# Designing a minibinder against 7-cyano-7-deazaguanine reductase

The target is 7-cyano-7-deazaguanine reductase from Thermocladium.

Target sequence: MTSPPKLLCIKARLTDRITINTKMIAICPVTKTLDNYSITIEYKPSCDERDGCTYIELKSLREYLDSFRDRAIYHEDLINELLKDIQDSCDPEELRIVLNSEYMGIRYTVELTA

Starting binder sequence: QNVTTELRIEPNGGALDLTYTIVARLPRGRRLTVILERDGVTTPAEAAFFLRSAREMARRVRAFAARQ

Co-folded model of the target and the binder:
Amino acid sequence: MTSPPKLLCIKARLTDRITINTKMIAICPVTKTLDNYSITIEYKPSCDERDGCTYIELKSLREYLDSFRDRAIYHEDLINELLKDIQDSCDPEELRIVLNSEYMGIRYTVELTA
Amino acid sequence: QNVTTELRIEPNGGALDLTYTIVARLPRGRRLTVILERDGVTTPAEAAFFLRSAREMARRVRAFAARQ
Repeated sequence: MTSPPKLLCIKARLTDRITINTKMIAICPVTKTLDNYSITIEYKPSCDERDGCTYIELKSLREYLDSFRDRAIYHEDLINELLKDIQDSCDPEELRIVLNSEYMGIRYTVELTA
Repeated sequence: QNVTTELRIEPNGGALDLTYTIVARLPRGRRLTVILERDGVTTPAEAAFFLRSAREMARRVRAFAARQ
């Protein structure tokens, strides 16, 4: 029995806005087949004038997203869990997540902002 | 009424490009937007499947919003 991967953050001084485009996989609850997502994570980091800004740590993000590969989850529930976990870990000032997928010729875009 | 929907139909030569947009306003200032797209629709069967898919997605979004 192992713990799920933790999403980590780093302190740095890089930029006011980060956009991450990557991919992830989960299982469709209806068909039980793989859902292949393109994912965009865009955020404004929380910053402290003395300590710098908080950014999502990319290696832990990869491992975190990969952990969904065996999860049966609807894309609206998936995006909600991603937003919550990113908020809990790195607490960005603005956060936008977009999931893109395709099924039977229909392209789905699911966006959640906070 | 926290959920709105829109169907957009655009001619493209001898075909139709279909877009269905669902917007849910959620507590604590969050917003969920779901967009379904199918370009190049030429048959009634394709259109019917798209609309069925859009109706199901709208149902799921309304259920999701109610749980928030």

All structures and binding effects here are inferred by computation, not observed in experiments.

## The binder's helix and third strand

Trial 1 mutates the binder's arginine 30 to alanine, valine 34 to leucine, arginine 60 to glutamate and arginine 67 to lysine. Against the starting design, the computed outcome is strongly negative for binding. On the third strand, Ala30 loses the hydrogen bond to target Asn80, while Leu34 still meets target Val110. On the helix, Glu60 replaces a salt bridge to target Glu76 with a like charge, and Lys67 loses the bridge to target Asp77. This acidic patch probably favors positive partners.

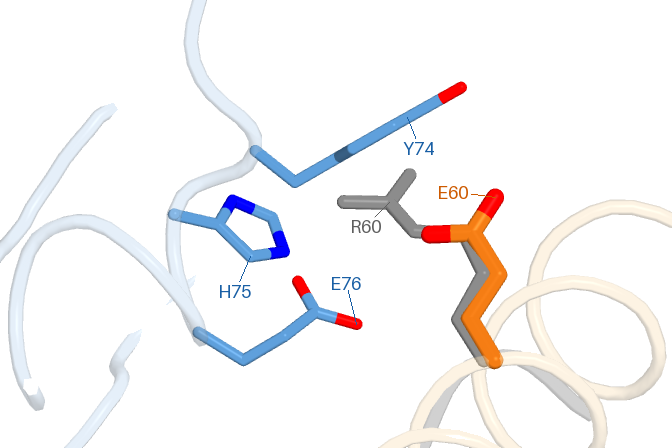
Arginine 60 to glutamate near target Tyr74, His75 and Glu76, with the old side chain gray, the new one orange and target residues blue. Only one of the repeated predictions is pictured each time, with dashes for its possible hydrogen bonds; the description keeps to bonds found in a majority of the models.

Trial 2 changes phenylalanine 50 to asparagine and arginine 60 to tyrosine, both on the helix. Predicted affinity worsens. Tyr60 rests on target Tyr74 but cannot form the salt bridge to target Glu76. Asn50 still touches target Ile106, though a polar amide is probably a poorer partner for that hydrocarbon side chain.

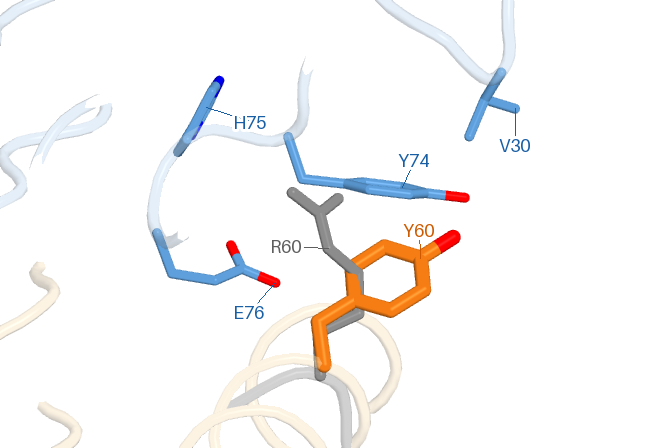
Arginine 60 to tyrosine, with target Val30, Tyr74, His75 and Glu76.

Trial 3 combines leucine 36 to glutamine, glutamate 37 to tryptophan, arginine 60 to aspartate and arginine 67 to tryptophan. The combination is predicted to hurt binding badly. Trp37 keeps its backbone hydrogen bond to target Arg107, but the salt bridges from binder positions 37, 39, 60 and 67 disappear. Gln36 also puts a polar group against target Ile106 and Tyr108. Any of these could contribute.

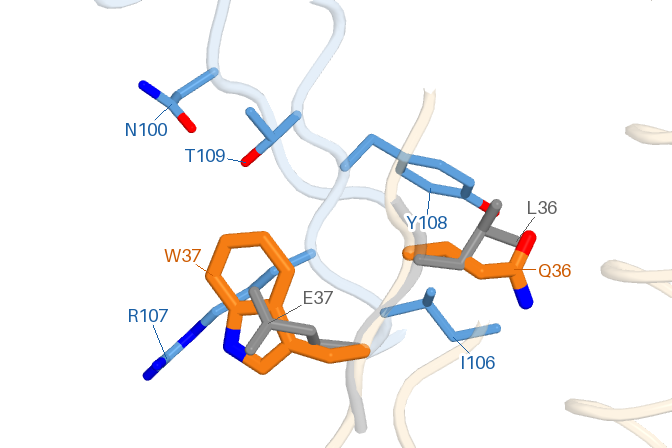
Glutamate 37 to tryptophan and leucine 36 to glutamine, with target Ile106, Arg107, Tyr108 and Thr109.

## The middle of the helix

Trial 4 changes methionine 57 to lysine and arginine 60 to glutamine. The modelled consequence is roughly preserved binding, and the starting design stays. Gln60 gives up the salt bridge to target Glu76, but Lys57 takes it over, hydrogen-bonds to target His75, which methionine only leaned on, and touches target Tyr108. Gain and loss may cancel.

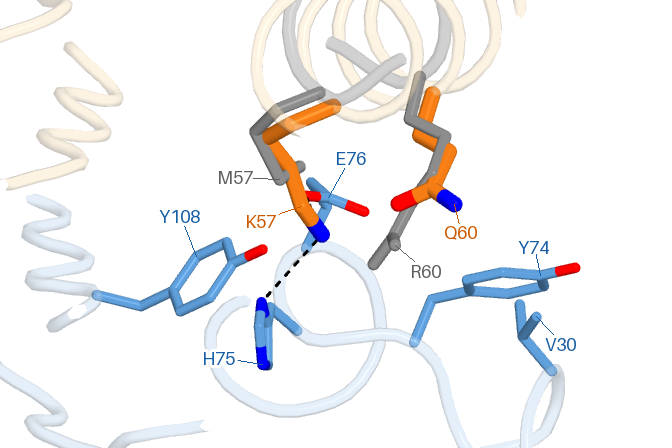
Arginine 60 to glutamine and methionine 57 to lysine, with target Tyr74, His75, Glu76 and Tyr108.

Trial 5 changes proline 11 to lysine and serine 53 to glutamate. This variant is predicted to bind better than the starting design and becomes the best design so far. Ser53 only grazed target Ile106 and Tyr108, whereas the longer Glu53 lies against the isoleucine and hydrogen-bonds to the tyrosine. That reach is a plausible explanation, although Lys11, on the first strand and without steady target contact, may act indirectly.

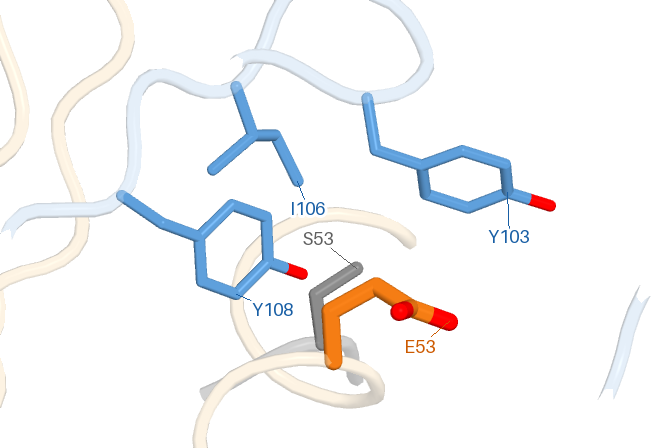
Serine 53 to glutamate, with target Tyr103, Ile106 and Tyr108.

Trial 6 changes methionine 57 to lysine and alanine 65 to valine. The computed outcome is positive for binding, and both are carried forward. Met57 was only brushing the target in this background. Lys57 again engages target His75, Glu76 and Tyr108, while binder Arg60 trades its bridge to target Glu76 for a hydrogen bond to target Tyr74. Lysine's charged tip seems well placed, but Val65, which makes no steady target contact, could share the credit.

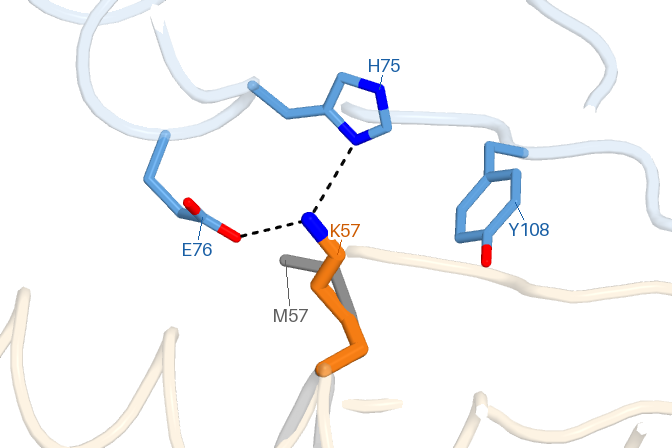
Methionine 57 to lysine, with target His75, Glu76 and Tyr108.

Trial 7 combines tyrosine 20 to phenylalanine, arginine 38 to alanine, leucine 51 to arginine and arginine 60 to glutamine. Predicted affinity improves, and all four join the best design so far. Phe20, on the second strand, and Arg51, on the helix, have no steady target contact. Ala38 loses a hydrogen bond to the backbone of target Met104, and Gln60 loses one to target Tyr74 while still resting against it. Binder Leu32 and Phe64 newly touch target Glu76 and Asp77, respectively, but the contacts do not clearly explain the gain.

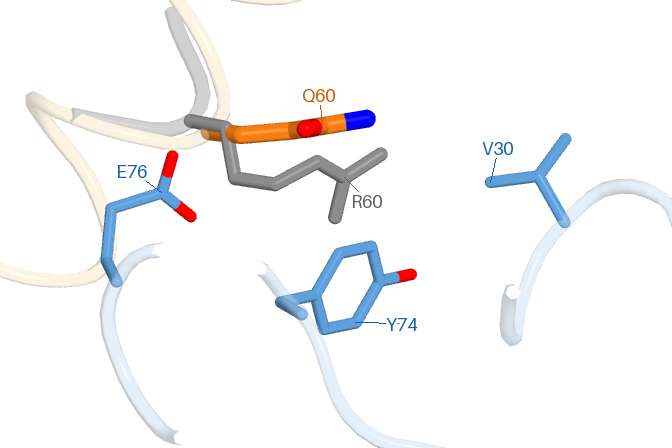
Arginine 60 to glutamine, with target Val30, Tyr74 and Glu76.

## The strand edge and the helix's aromatic residues

Trial 8 changes threonine 33 to isoleucine and glutamate 53 to proline. The pair is predicted to hurt binding. Ile33 keeps the backbone hydrogen bond to target Glu111 and adds side-chain contact there. Pro53 loses the hydrogen bond to target Tyr108 and, lacking an amide hydrogen, may disturb the helix.

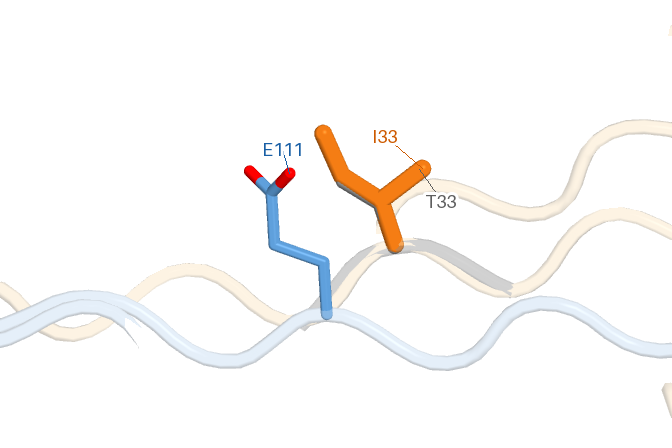
Threonine 33 to isoleucine, with target Glu111.

Trial 9 combines arginine 30 to phenylalanine, arginine 31 to asparagine, phenylalanine 49 to glutamate and phenylalanine 64 to valine. The expected consequence is greatly weakened binding. Phe30 reaches target Leu83 and Gln87 but drops the hydrogen bond to target Asn80, while Asn31 preserves backbone pairing. Glu49 leaves target Met104 and Ile106, and Val64 no longer reaches target Asp77 or Asn80. Removing these broad rings from the helix probably outweighs the new contacts.

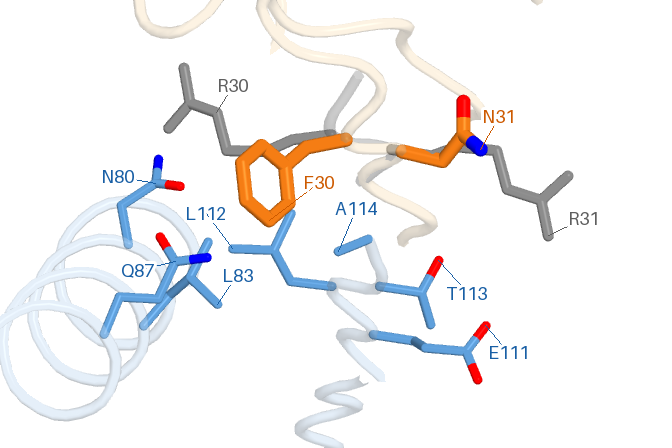
Arginine 30 to phenylalanine and arginine 31 to asparagine, with target Asn80, Leu83, Gln87, Thr113 and Ala114.

Trial 10 changes arginine 31 to methionine and phenylalanine 50 to glutamine. Next to the best design so far, this variant is predicted to bind worse. Met31 still pairs with the backbone of target Thr113, and Gln50 still meets target Ile106. The contacts offer no explanation, though glutamine may cover isoleucine less well than a nonpolar ring does.

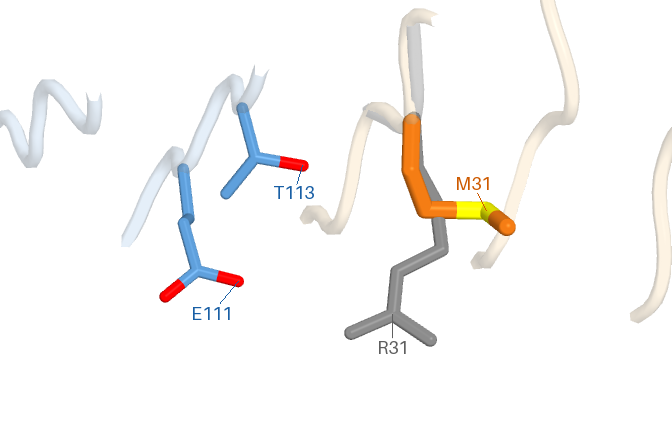
Arginine 31 to methionine, with target Glu111 and Thr113.

Trial 11 combines aspartate 39 to glutamate, phenylalanine 50 to leucine, phenylalanine 64 to leucine and arginine 67 to tryptophan. The computed outcome is strongly negative for binding. Glu39 keeps the bridge to target Arg107, and Leu50 stays on target Ile106. However, Leu64 loses target Asp77 and Asn80, Trp67 loses the bridge to that aspartate, and binder Leu32 and Val61 leave target Glu76. This end of the interface appears to loosen.

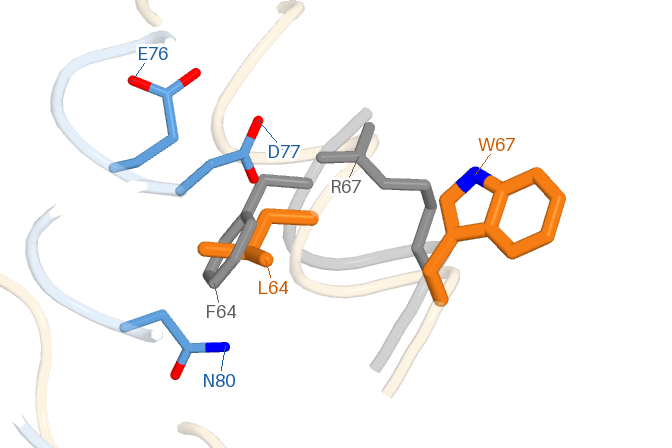
Phenylalanine 64 to leucine and arginine 67 to tryptophan, with target Glu76, Asp77 and Asn80.

Trial 12 changes glutamate 37 to glutamine and phenylalanine 64 to glycine. Modelled affinity worsens. Neutral Gln37 keeps its backbone bond to target Arg107 but loses the salt bridge. Gly64 has no side chain to cover target Glu76, Asp77 and Asn80, and a new contact from binder Gln68 to that asparagine apparently cannot compensate.

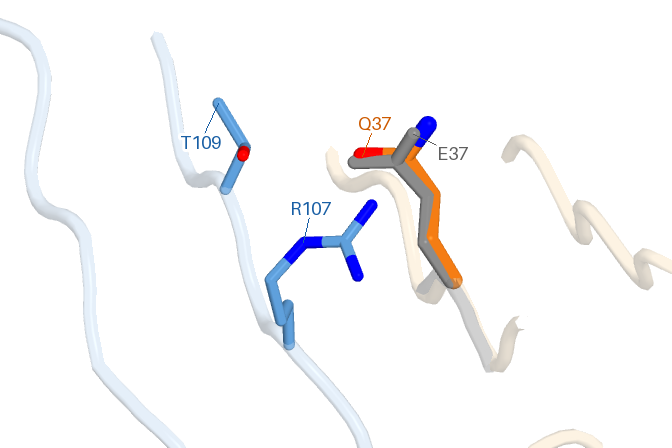
Glutamate 37 to glutamine, with target Arg107 and Thr109.

## The start of the third strand and its helical neighbors

Trial 13 changes arginine 31 to glutamine and leucine 32 to phenylalanine. The pair is predicted to hurt binding. Gln31 keeps its backbone pairing, and Phe32 adds target Ile79 and Val110 to the residues leucine touched. Extra contact need not mean a better fit: the ring may crowd the site, or Arg31 may matter in a way the contacts miss.

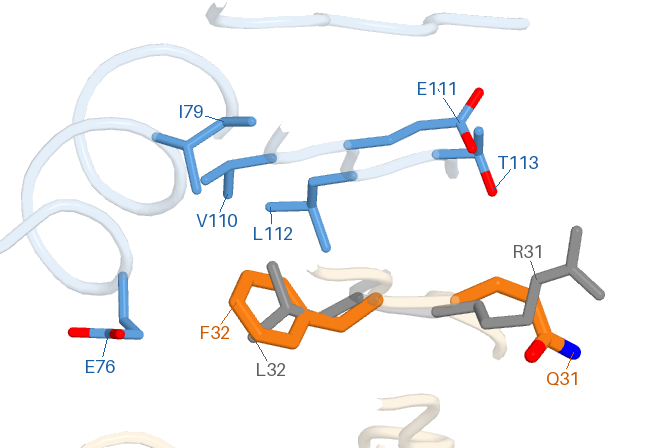
Leucine 32 to phenylalanine and arginine 31 to glutamine, with target Glu76, Ile79, Val110, Leu112 and Thr113.

Trial 14 changes arginine 31 to proline and phenylalanine 50 to arginine. The predicted consequence is much weaker binding. Proline cannot donate a backbone hydrogen bond, and the pairing with target Thr113 disappears. Arg50 brings a charge against target Ile106. Binder Arg30, Phe49 and Glu53 also lose contacts, suggesting a disturbance across both strand and helix.

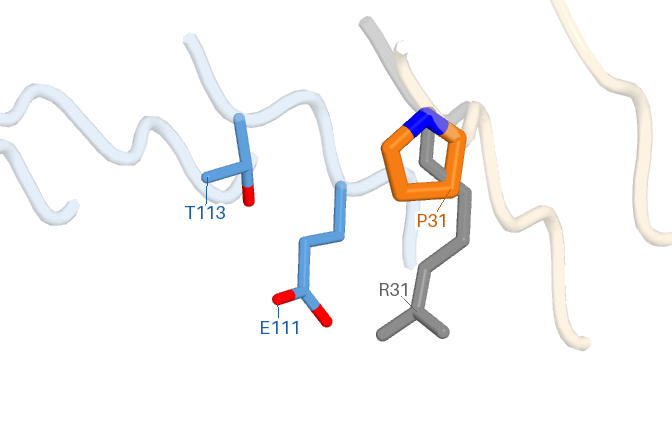
Arginine 31 to proline, with target Glu111 and Thr113.

Trial 15 changes phenylalanine 50 to leucine and glutamine 60 to phenylalanine. This variant is expected to bind worse than the best design so far. Leu50 still touches target Ile106 and Phe60 still touches target Tyr74, so the contacts leave the cause open. Every replacement of Phe50 accompanies a predicted loss, though none is tested alone.

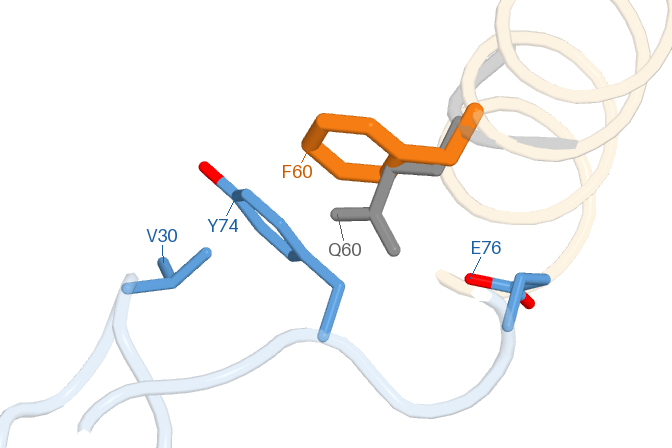
Glutamine 60 to phenylalanine, with target Val30, Tyr74 and Glu76.

Trial 16 changes arginine 30 to glutamine and phenylalanine 64 to aspartate. The computed outcome is negative for binding. Gln30 still touches target Ala114 but loses the hydrogen bond to target Asn80. Asp64 supplies one instead, yet places a negative charge beside target Asp77, where repulsion is likely.

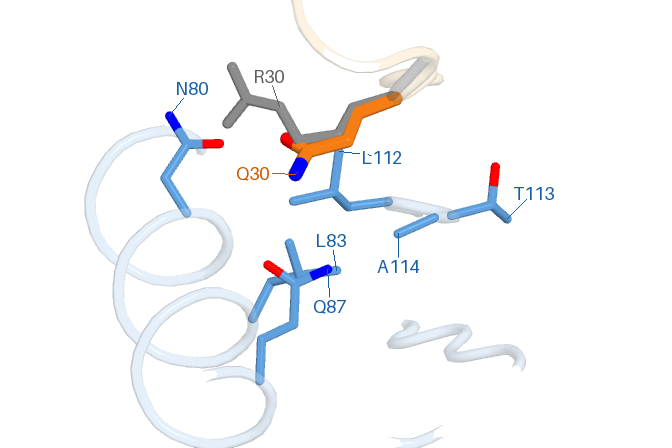
Arginine 30 to glutamine, with target Asn80, Leu83 and Ala114.

Trial 17 combines threonine 33 to isoleucine, glutamate 53 to alanine, lysine 57 to glutamine and glutamine 60 to arginine. Predicted affinity is about maintained, and the mutations are not kept. Ile33 again adds contact with target Glu111, while Ala53 loses the hydrogen bond to target Tyr108. Gln57 hydrogen-bonds to target His75 and Glu76, and Arg60 takes back the salt bridge. Either position can apparently supply the positive charge, and the Glu53 bond seems dispensable in this combination.

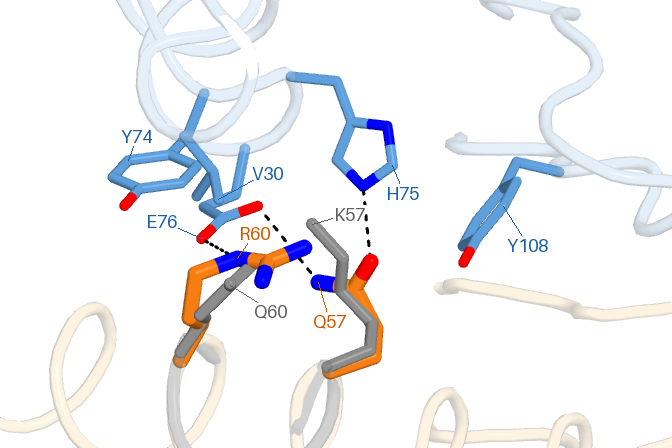
Lysine 57 to glutamine and glutamine 60 to arginine, with target Tyr74, His75, Glu76 and Tyr108.

## The interface as a whole

The best design overall comes from trial 7 and carries the mutations of trials 5, 6 and 7. Its interface is modelled with confidence, and it is predicted to bind far better than the starting design.

Final binder sequence: QNVTTELRIEKNGGALDLTFTIVARLPRGRRLTVILEADGVTTPAEAAFFRREAREKARQVRAFVARQ

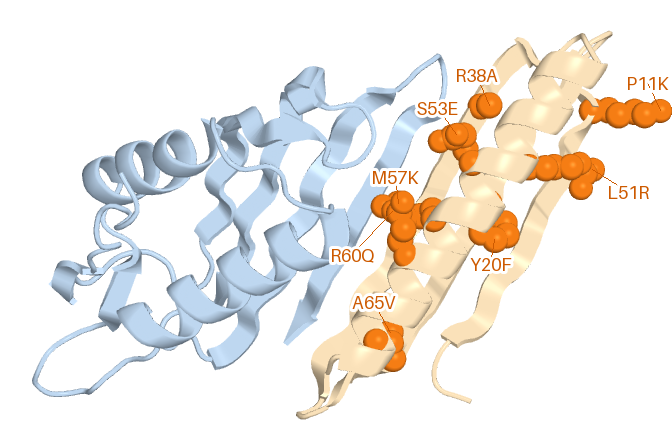
The final complex, with the target pale blue, the binder pale orange and side chains that differ from the start as orange spheres.

Because mutations always come in groups, preferences at single positions remain inferences. The predictions favor a binder strand whose positions 31, 33, 35 and 37 pair with the backbone of target Thr113, Glu111, Thr109 and Arg107. Between them, aliphatic Leu32, Val34 and Leu36 cover the target's nonpolar side chains. Acidic binder residues at 37 and 39 suit target Arg107, and binder Arg30 suits target Asn80.

On the helix, they favor phenylalanines at 49 and 50 over target Ile106, and another at 64 across target Glu76, Asp77 and Asn80. Target Glu76 is best met by a positive charge from binder position 57 or 60, and target Asp77 by binder Arg67. Binder Glu53 offers target Tyr108 a hydrogen bond that may help.

The predictions argue against proline at binder position 31 or 53, acids at 60 or 64, aromatic rings at 32, 60 or 67, and smaller or polar replacements for the helix's interface phenylalanines.